Engineer: The target is ORF9 from Erwinia amylovora.

Target sequence: MKNWYVLAFTSNKFGAVERFLKLNKIEFLCPMHEHSYSRPDKSFSIRKSLVPTFPGYLFVYLDFNETHPEKLARFQYIYGLITFSNAPMAVPEVTIQVIAYTCSVVKTASSVKKIISHDFAAILLTEEPKKRSVMLLNYLCENHSQSVKEVKYAS

Starting minibinder: MKERLDAAFERRLRAYHRLNRRIMRRGFSGRKASERQIQRDRRESRAHLRALLRLVELIEEAERRQ

This is the structural model for those sequences.
Amino acid sequence: MKNWYVLAFTSNKFGAVERFLKLNKIEFLCPMHEHSYSRPDKSFSIRKSLVPTFPGYLFVYLDFNETHPEKLARFQYIYGLITFSNAPMAVPEVTIQVIAYTCSVVKTASSVKKIISHDFAAILLTEEPKKRSVMLLNYLCENHSQSVKEVKYAS
Amino acid sequence: MKERLDAAFERRLRAYHRLNRRIMRRGFSGRKASERQIQRDRRESRAHLRALLRLVELIEEAERRQ
Repeated sequence: MKNWYVLAFTSNKFGAVERFLKLNKIEFLCPMHEHSYSRPDKSFSIRKSLVPTFPGYLFVYLDFNETHPEKLARFQYIYGLITFSNAPMAVPEVTIQVIAYTCSVVKTASSVKKIISHDFAAILLTEEPKKRSVMLLNYLCENHSQSVKEVKYAS
Repeated sequence: MKERLDAAFERRLRAYHRLNRRIMRRGFSGRKASERQIQRDRRESRAHLRALLRLVELIEEAERRQ
């Protein structure tokens, strides 16, 4: 059965990671937002670009019987999946739905229902991108711990 | 000041990623970790995240003073 997981990657290599995921037919979601900036030297023009909401992290939709996680980690710019205790941490579907509602997203074909969550809003309203990524990881880790007090292994 | 904080953040972030990779590889290797090793890794993982959060807060403060 497929679940959503957090993929950690080299933050300035999203283009290469996106291509890798698409070539391997891996569904993913990368939250983005607009960033406006101007160059301080001779140009005062305003530029707009899409930047990652959570630099260095995106969500992948995987079944480990179909895609072994090491296949992803072998790619030059992928560090691996974020773990909890002894396994990759599954992201709750509701969290994915909140992200899809509140962010512009880059994804392959995927049906993702959108809903609103007040608990996640503080993270998305944080201005510093590095802080948003760390807040995301802490949020997911703490909510996973609260949902699963006893770790169950396939044995 | 901010540059030193950024370097500390990157070092801690890399350590966090190395821990995750190690845990993932162990989980899919067929070898079982002892309960003590699992709890040690869990504590280490949480310590990394707490330190990273503290570091980004310090970076945010340093940027506000620019």

Analyst: Every structure and binding outcome here comes from computation, not from measurement.

Engineer: The first step is F28R with R46Q. Binder Phe28 rests against target Phe64, His68, Pro69 and Pro88, and binder Arg46 forms a salt bridge with target Glu142. What happens?

Analyst: The pair is predicted to be harmful, so the starting design remains the template. Arg28 keeps target His68 and pairs with Glu70 but leaves Phe64 and both prolines, while binder Gln46 loses the bridge. Either loss could be responsible.

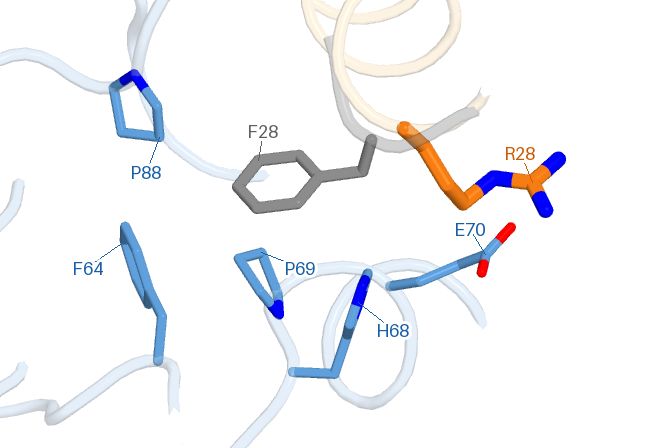
F28R beside target Phe64, His68, Pro69, Glu70 and Pro88, with the old side chain gray, the new one orange and target residues blue. These views use one predicted model apiece and draw its polar contacts as dashes; the text goes by what most predictions agree on, which may be fewer bonds.

Engineer: What about L13M with R21P? Binder Leu13 grazes target Tyr57, and binder Arg21 pairs with target Glu70 and hydrogen-bonds to the Ala73 backbone.

Analyst: This is predicted to be very harmful. Met13 adds little, and Pro21 loses both interactions. Proline also lacks a backbone amide hydrogen, so it probably distorts the binder's first helix.

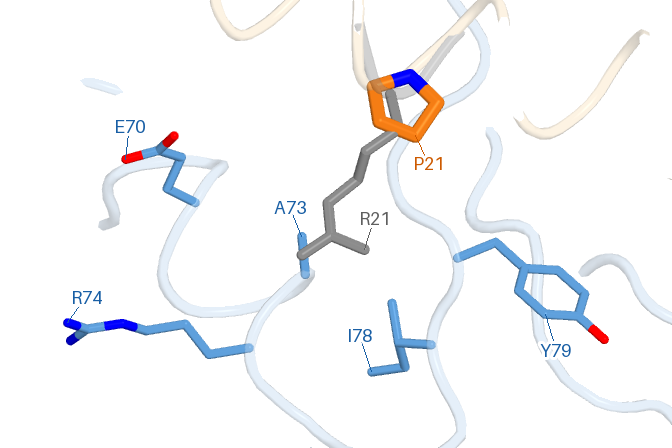
R21P near target Glu70, Ala73 and Tyr79.

Engineer: Next come E10M and K32R. Binder Glu10 brushes target Lys130, and Lys32, in the binder's loop, has no lasting contact.

Analyst: They are predicted to be harmless but no improvement, so the template stays. Neither new side chain settles against the target, which likely explains the indifference.

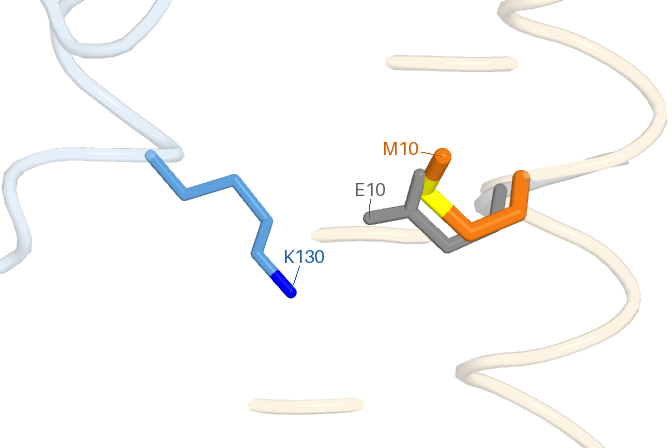
E10M near target Lys130.

Engineer: And L13F with N20V? Binder Leu13 skims target Tyr57, while binder Asn20 lies against target Ile82 and hydrogen-bonds to Thr83's backbone and side chain.

Analyst: That step is predicted to be harmful. Phe13 now leans on target Tyr57, and Val20 keeps target Ile82 but cannot make those hydrogen bonds. The extra packing apparently fails to make up for them.

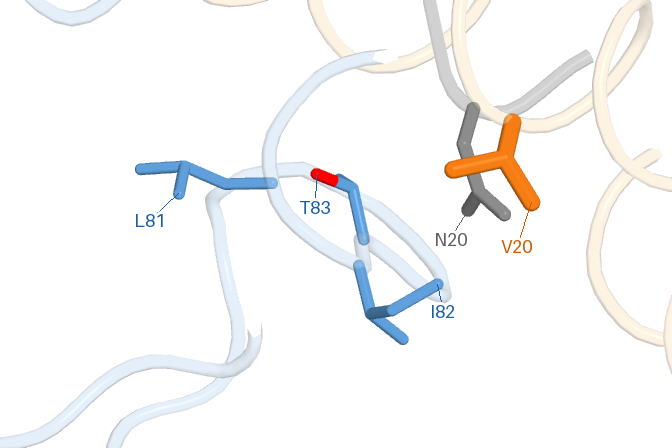
N20V beside target Leu81, Ile82 and Thr83.

Engineer: Suppose F28R comes with E57D. Binder Phe28 occupies the target patch around Phe64 and Pro69, and binder Glu57 just reaches target Lys131.

Analyst: The combination is predicted to be harmful, even though Asp57 gains a salt bridge to target Lys131. Arg28 gives up most of the patch and approaches the target's positive Arg74, so lost packing and repulsion may both contribute.

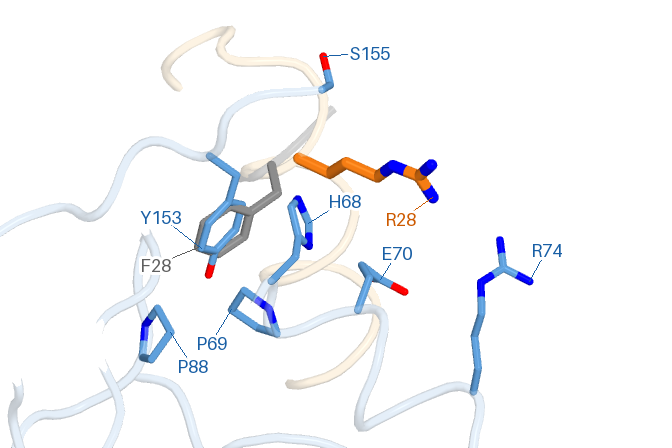
F28R near target His68, Pro69, Glu70 and Arg74.

Engineer: How do H17Q and E57Q fare? Binder His17 touches target Ala8, Tyr57 and Tyr79, with a hydrogen bond to Tyr57. Binder Glu57 grazes target Lys131.

Analyst: They are predicted to be harmless, with no real gain, and are not kept. Gln17 retains only target Tyr79, and binder Gln57 stays peripheral. The histidine's hydrogen bond seems dispensable here.

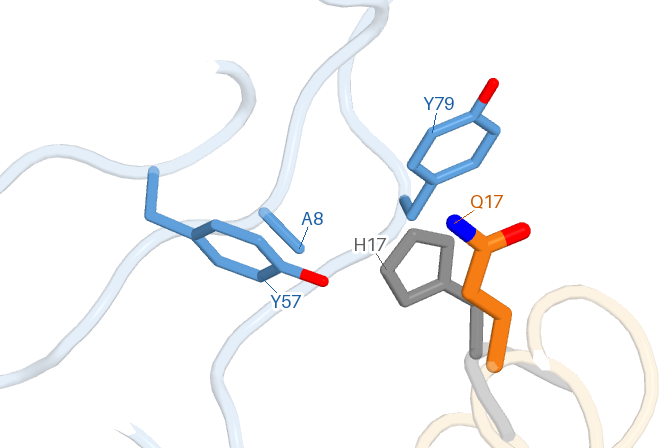
H17Q beside target Ala8, Tyr57 and Tyr79.

Engineer: Now take I23V with M24E. Binder Ile23 sits against target Thr83 and Asn86, and binder Met24 against target Pro69.

Analyst: These replacements are predicted to be helpful, and both enter the template. Val23 makes lighter contact, while Glu24 lies along target Gly80, Leu81 and Thr83 and hydrogen-bonds to the Leu81 backbone. A carboxylate suits an exposed backbone amide, which may explain the gain, though neither replacement is tested alone.

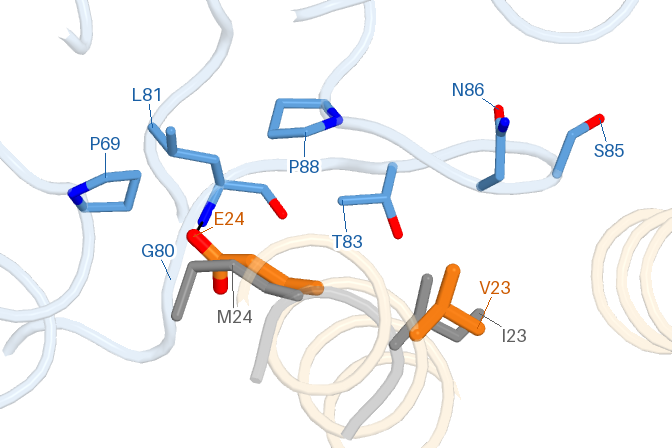
M24E and I23V near target Pro69, Gly80, Leu81, Thr83 and Asn86.

Engineer: What follows from E24D with E63Q? Binder Glu24 holds that backbone bond, and binder Glu63 sits near the like-charged target Glu128.

Analyst: The change is predicted to be severely harmful, although Gln63 removes a possible repulsion. Asp24 keeps only target Thr83. Being one carbon shorter, it probably cannot reach the backbone of target Leu81.

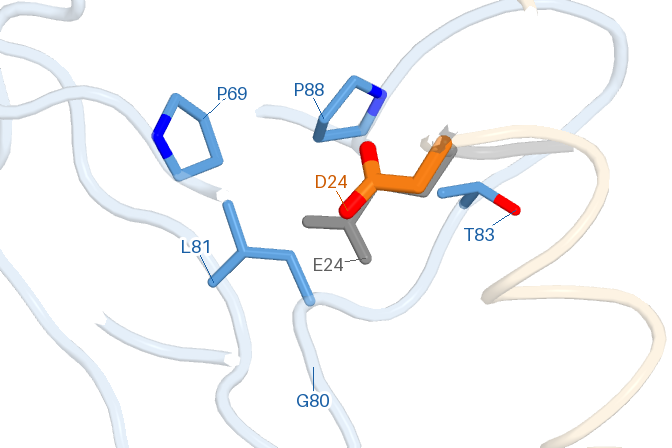
E24D beside target Gly80, Leu81 and Thr83.

Engineer: Consider H17Q with L49A. Binder His17 contacts target Tyr57 and Tyr79, and Leu49, on the binder's second helix, meets target Leu137, Asn138 and Cys141.

Analyst: Together they are predicted to be very harmful. Ala49 no longer reaches target Cys141, and Gln17 loses the bond to target Tyr57. Since an earlier template tolerates H17Q, suspicion falls on the missing leucine bulk.

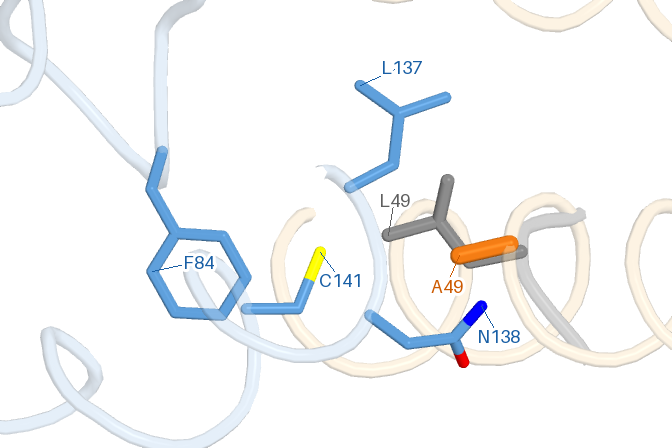
L49A facing target Leu137, Asn138 and Cys141.

Engineer: Then R21M and L53M? Binder Arg21 bridges to target Glu70, and binder Leu53 rests on target Val134.

Analyst: This pair is predicted to be harmful. Met21 finds target Tyr79 and Met53 adds target Met135, but the salt bridge goes, and binder Phe28 slips from target Phe64 and Pro88. Those losses plausibly outweigh the new nonpolar contacts.

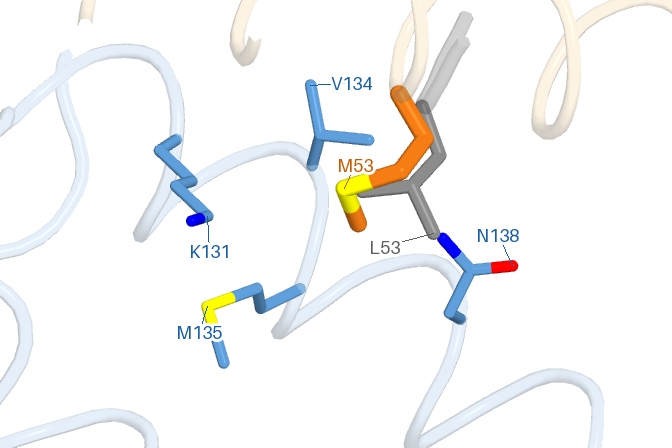
L53M near target Val134, Met135 and Asn138.

Engineer: The next step has Y16T and E57L. Binder Tyr16 leans on target Leu137, and binder Glu57 brushes target Lys131.

Analyst: It is predicted to be strongly harmful. Thr16 makes no lasting contact, and Leu57 remains at the fringe. Threonine is probably too short to cover the nonpolar surface that the ring reaches.

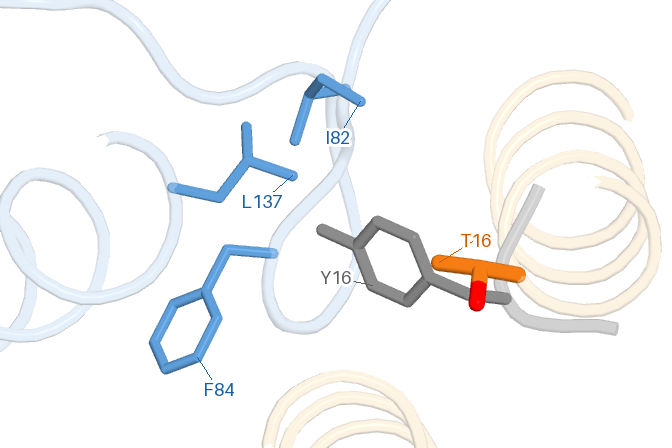
Y16T near target Ile82, Phe84 and Leu137.

Engineer: What of F9W with H17W? Binder Phe9 lies against target Lys130 and Val134, and binder His17 engages target Tyr57 and Tyr79.

Analyst: The two tryptophans are predicted to be very harmful. The binder has no reliable placement, so contacts cannot explain the result. Crowding by the larger rings is one possibility.

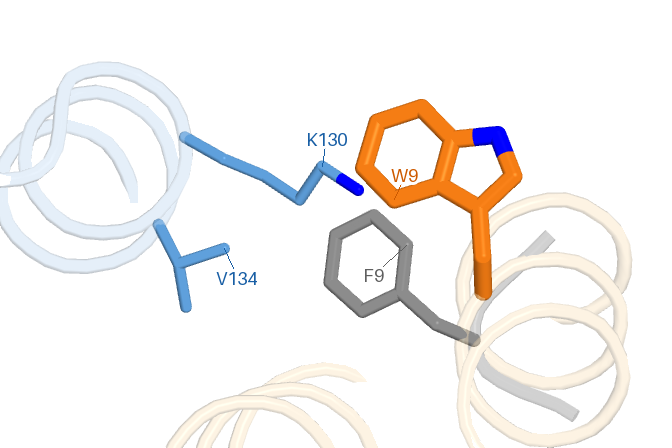
F9W, laid onto the earlier design's pose, beside target Lys130 and Val134.

Engineer: And H17V with F28R? Binder His17 meets those two target tyrosines, while binder Phe28 touches target Phe64, His68, Pro69, Pro88 and Tyr153.

Analyst: This is predicted to be highly harmful, leaving no trustworthy arrangement of the complex. Removing two rings from the first helix may cost too much packing, but their separate effects are unknown.

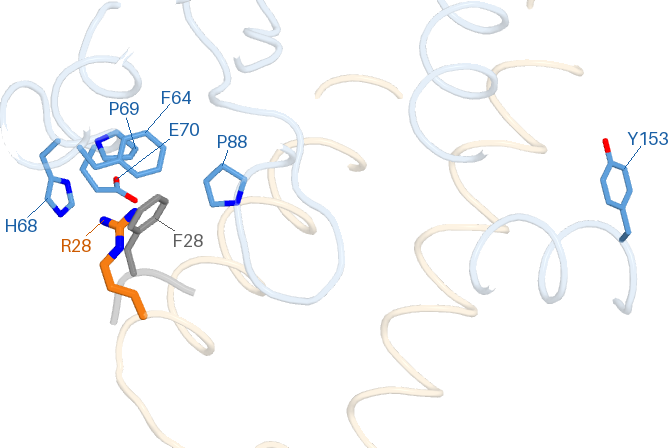
F28R with target Phe64, His68, Pro69, Pro88 and Tyr153.

Engineer: How about R21Q with E24K? Binder Arg21 pairs with target Glu70, and binder Glu24 bonds to the backbone of target Leu81.

Analyst: They are predicted to be very harmful, and the binder's position becomes uncertain. Chemistry suggests why: glutamine cannot form a salt bridge, and charged lysine cannot accept a hydrogen bond.

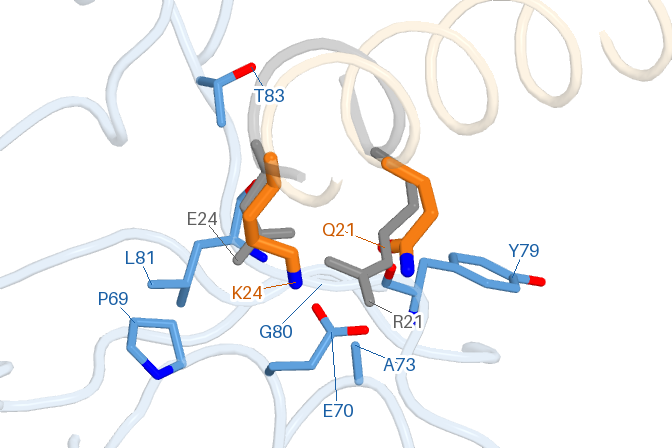
E24K and R21Q with target Glu70, Gly80, Leu81 and Thr83.

Engineer: Now come N20R and E60Q. Binder Asn20 touches target Ile82 and bonds to the Thr83 backbone, and binder Glu60 pairs with target Lys131.

Analyst: The step is predicted to be severely harmful, with no dependable structure to inspect. Arginine may be too long for the asparagine's site, and the binder also loses its charge at position 60.

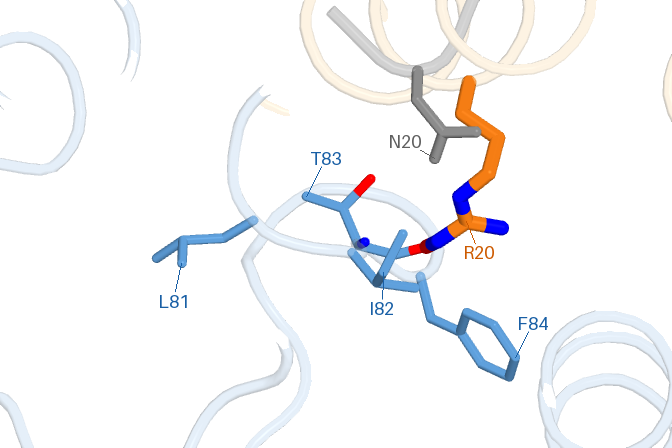
N20R with target Leu81, Ile82, Thr83 and Phe84.

Engineer: What do D6N and R42E do? Binder Asp6 grazes target Lys130, and binder Arg42 rests on target Ser85.

Analyst: They are predicted to be helpful, and the template takes both. Asn6 hydrogen-bonds to target Lys130, while Glu42 lies against target Phe84 and Ser85 and hydrogen-bonds to the serine. Binder Arg46 trades its bridge with target Glu142 for contact with Phe84. A closer fit to this target loop may contribute, but the credit cannot be divided.

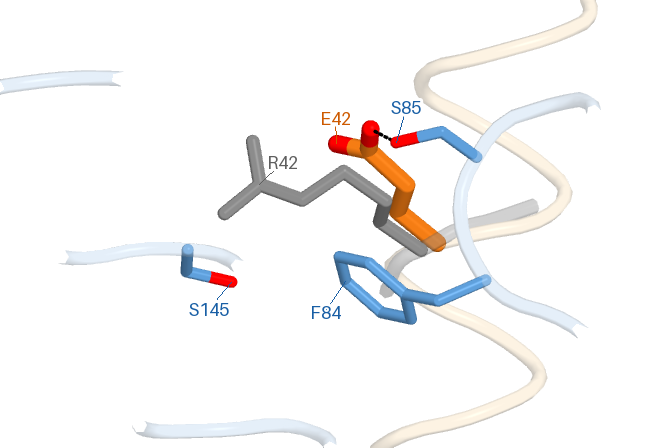
R42E beside target Phe84, Ser85 and Ser145.

Engineer: Next is F28R with E42R. Binder Phe28 covers target Phe64, His68, Pro69 and Pro88, and binder Glu42 holds target Phe84 and Ser85.

Analyst: That is predicted to be very harmful. Arg28 loses target Phe64 and Pro88, and Arg42 only skims target Ser85 and His144. Two sites probably weaken at once.

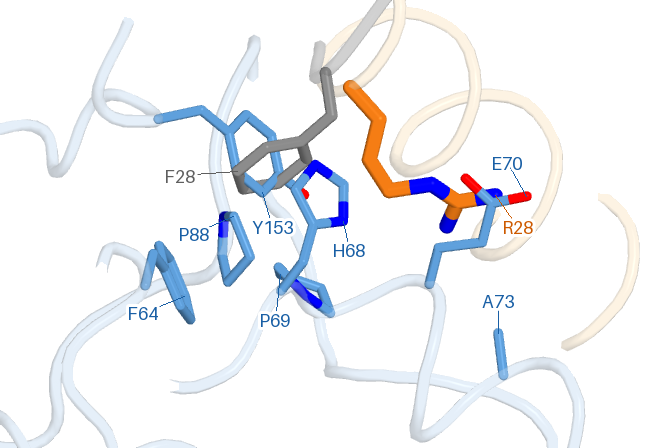
F28R near target Phe64, His68, Pro69, Glu70 and Pro88.

Engineer: And N20I with E24K? Binder Asn20 hydrogen-bonds to target Thr83, and binder Glu24 touches target Pro69 and bonds to Leu81.

Analyst: These replacements are predicted to be strongly harmful. Ile20 sits against target Gly80 and Ile82, and Lys24 moves to target Ala73. Neither keeps its predecessor's hydrogen bonds, suggesting that this stretch needs matching polar partners as well as contact.

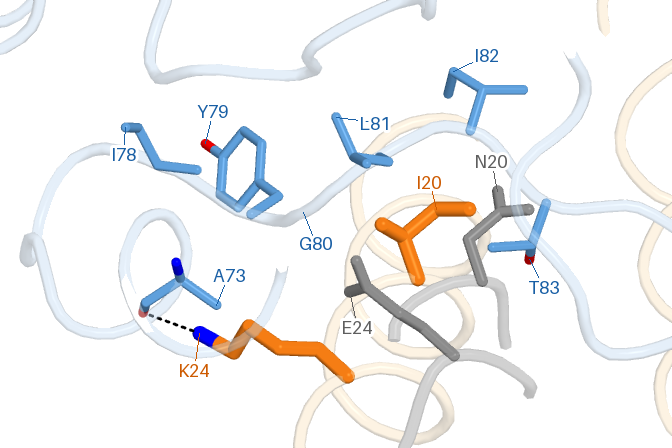
N20I and E24K near target Ala73, Gly80, Leu81, Ile82 and Thr83.

Engineer: What about G27A with V56L? Binder Gly27 brushes target Asn86, and binder Val56 meets target Lys130 and Lys131.

Analyst: The pair is predicted to be helpful and joins the template. Leu56 keeps both lysines and also reaches target Val134, while binder Ala27 still makes only light contact. Leucine may fill the space better, and alanine may steady the helix more than glycine does.

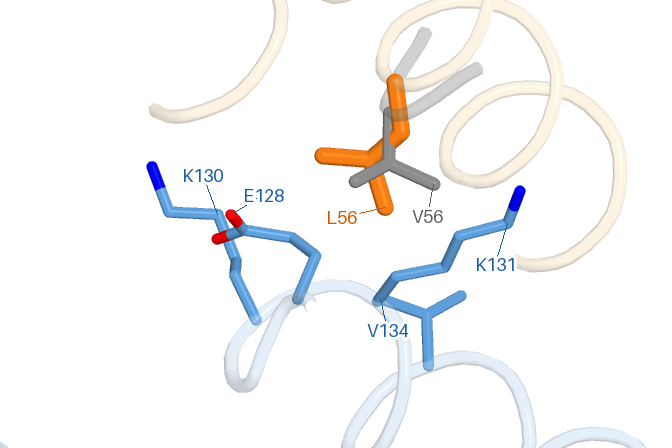
V56L beside target Lys130, Lys131 and Val134.

Engineer: Which design is best overall?

Analyst: The one carrying D6N, I23V, M24E, G27A, R42E and V56L. It is predicted to bind far better than the start, with a confidently modelled interface.

Final sequence: MKERLNAAFERRLRAYHRLNRRVERRAFSGRKASERQIQRDERESRAHLRALLRLLELIEEAERRQ

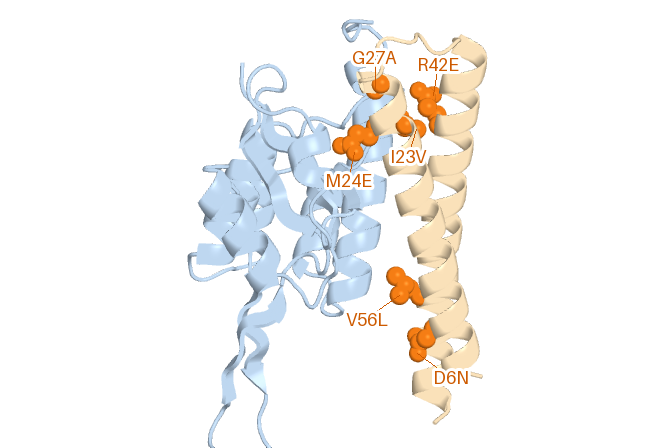
The final complex, with the target pale blue, the binder pale orange and side chains that differ from the start as orange spheres.

Engineer: So what does this target want from a binder?

Analyst: The predictions favor hydrogen-bond partners of suitable length along target Leu81 to Ser85, supplied by binder Asn20, Glu24 and Glu42. Around them they favor rings: binder Phe28 on target Phe64, Pro69 and Pro88, and binder Tyr16 on target Ile82 and Leu137. The target helix from Lys130 to Cys141 takes nonpolar side chains from binder Phe9, Leu49, Leu52, Leu53 and Leu56. Binder Arg21 and Glu60 complement the charges of target Glu70 and Lys131.

Because replacements come in pairs, individual blame is an inference. Still, the predictions argue against arginine at binder position 28, nonpolar residues or arginine at 20, aspartate or lysine at 24, losing the arginine at 21, smaller side chains at 16 or 49, and tryptophans at both 9 and 17.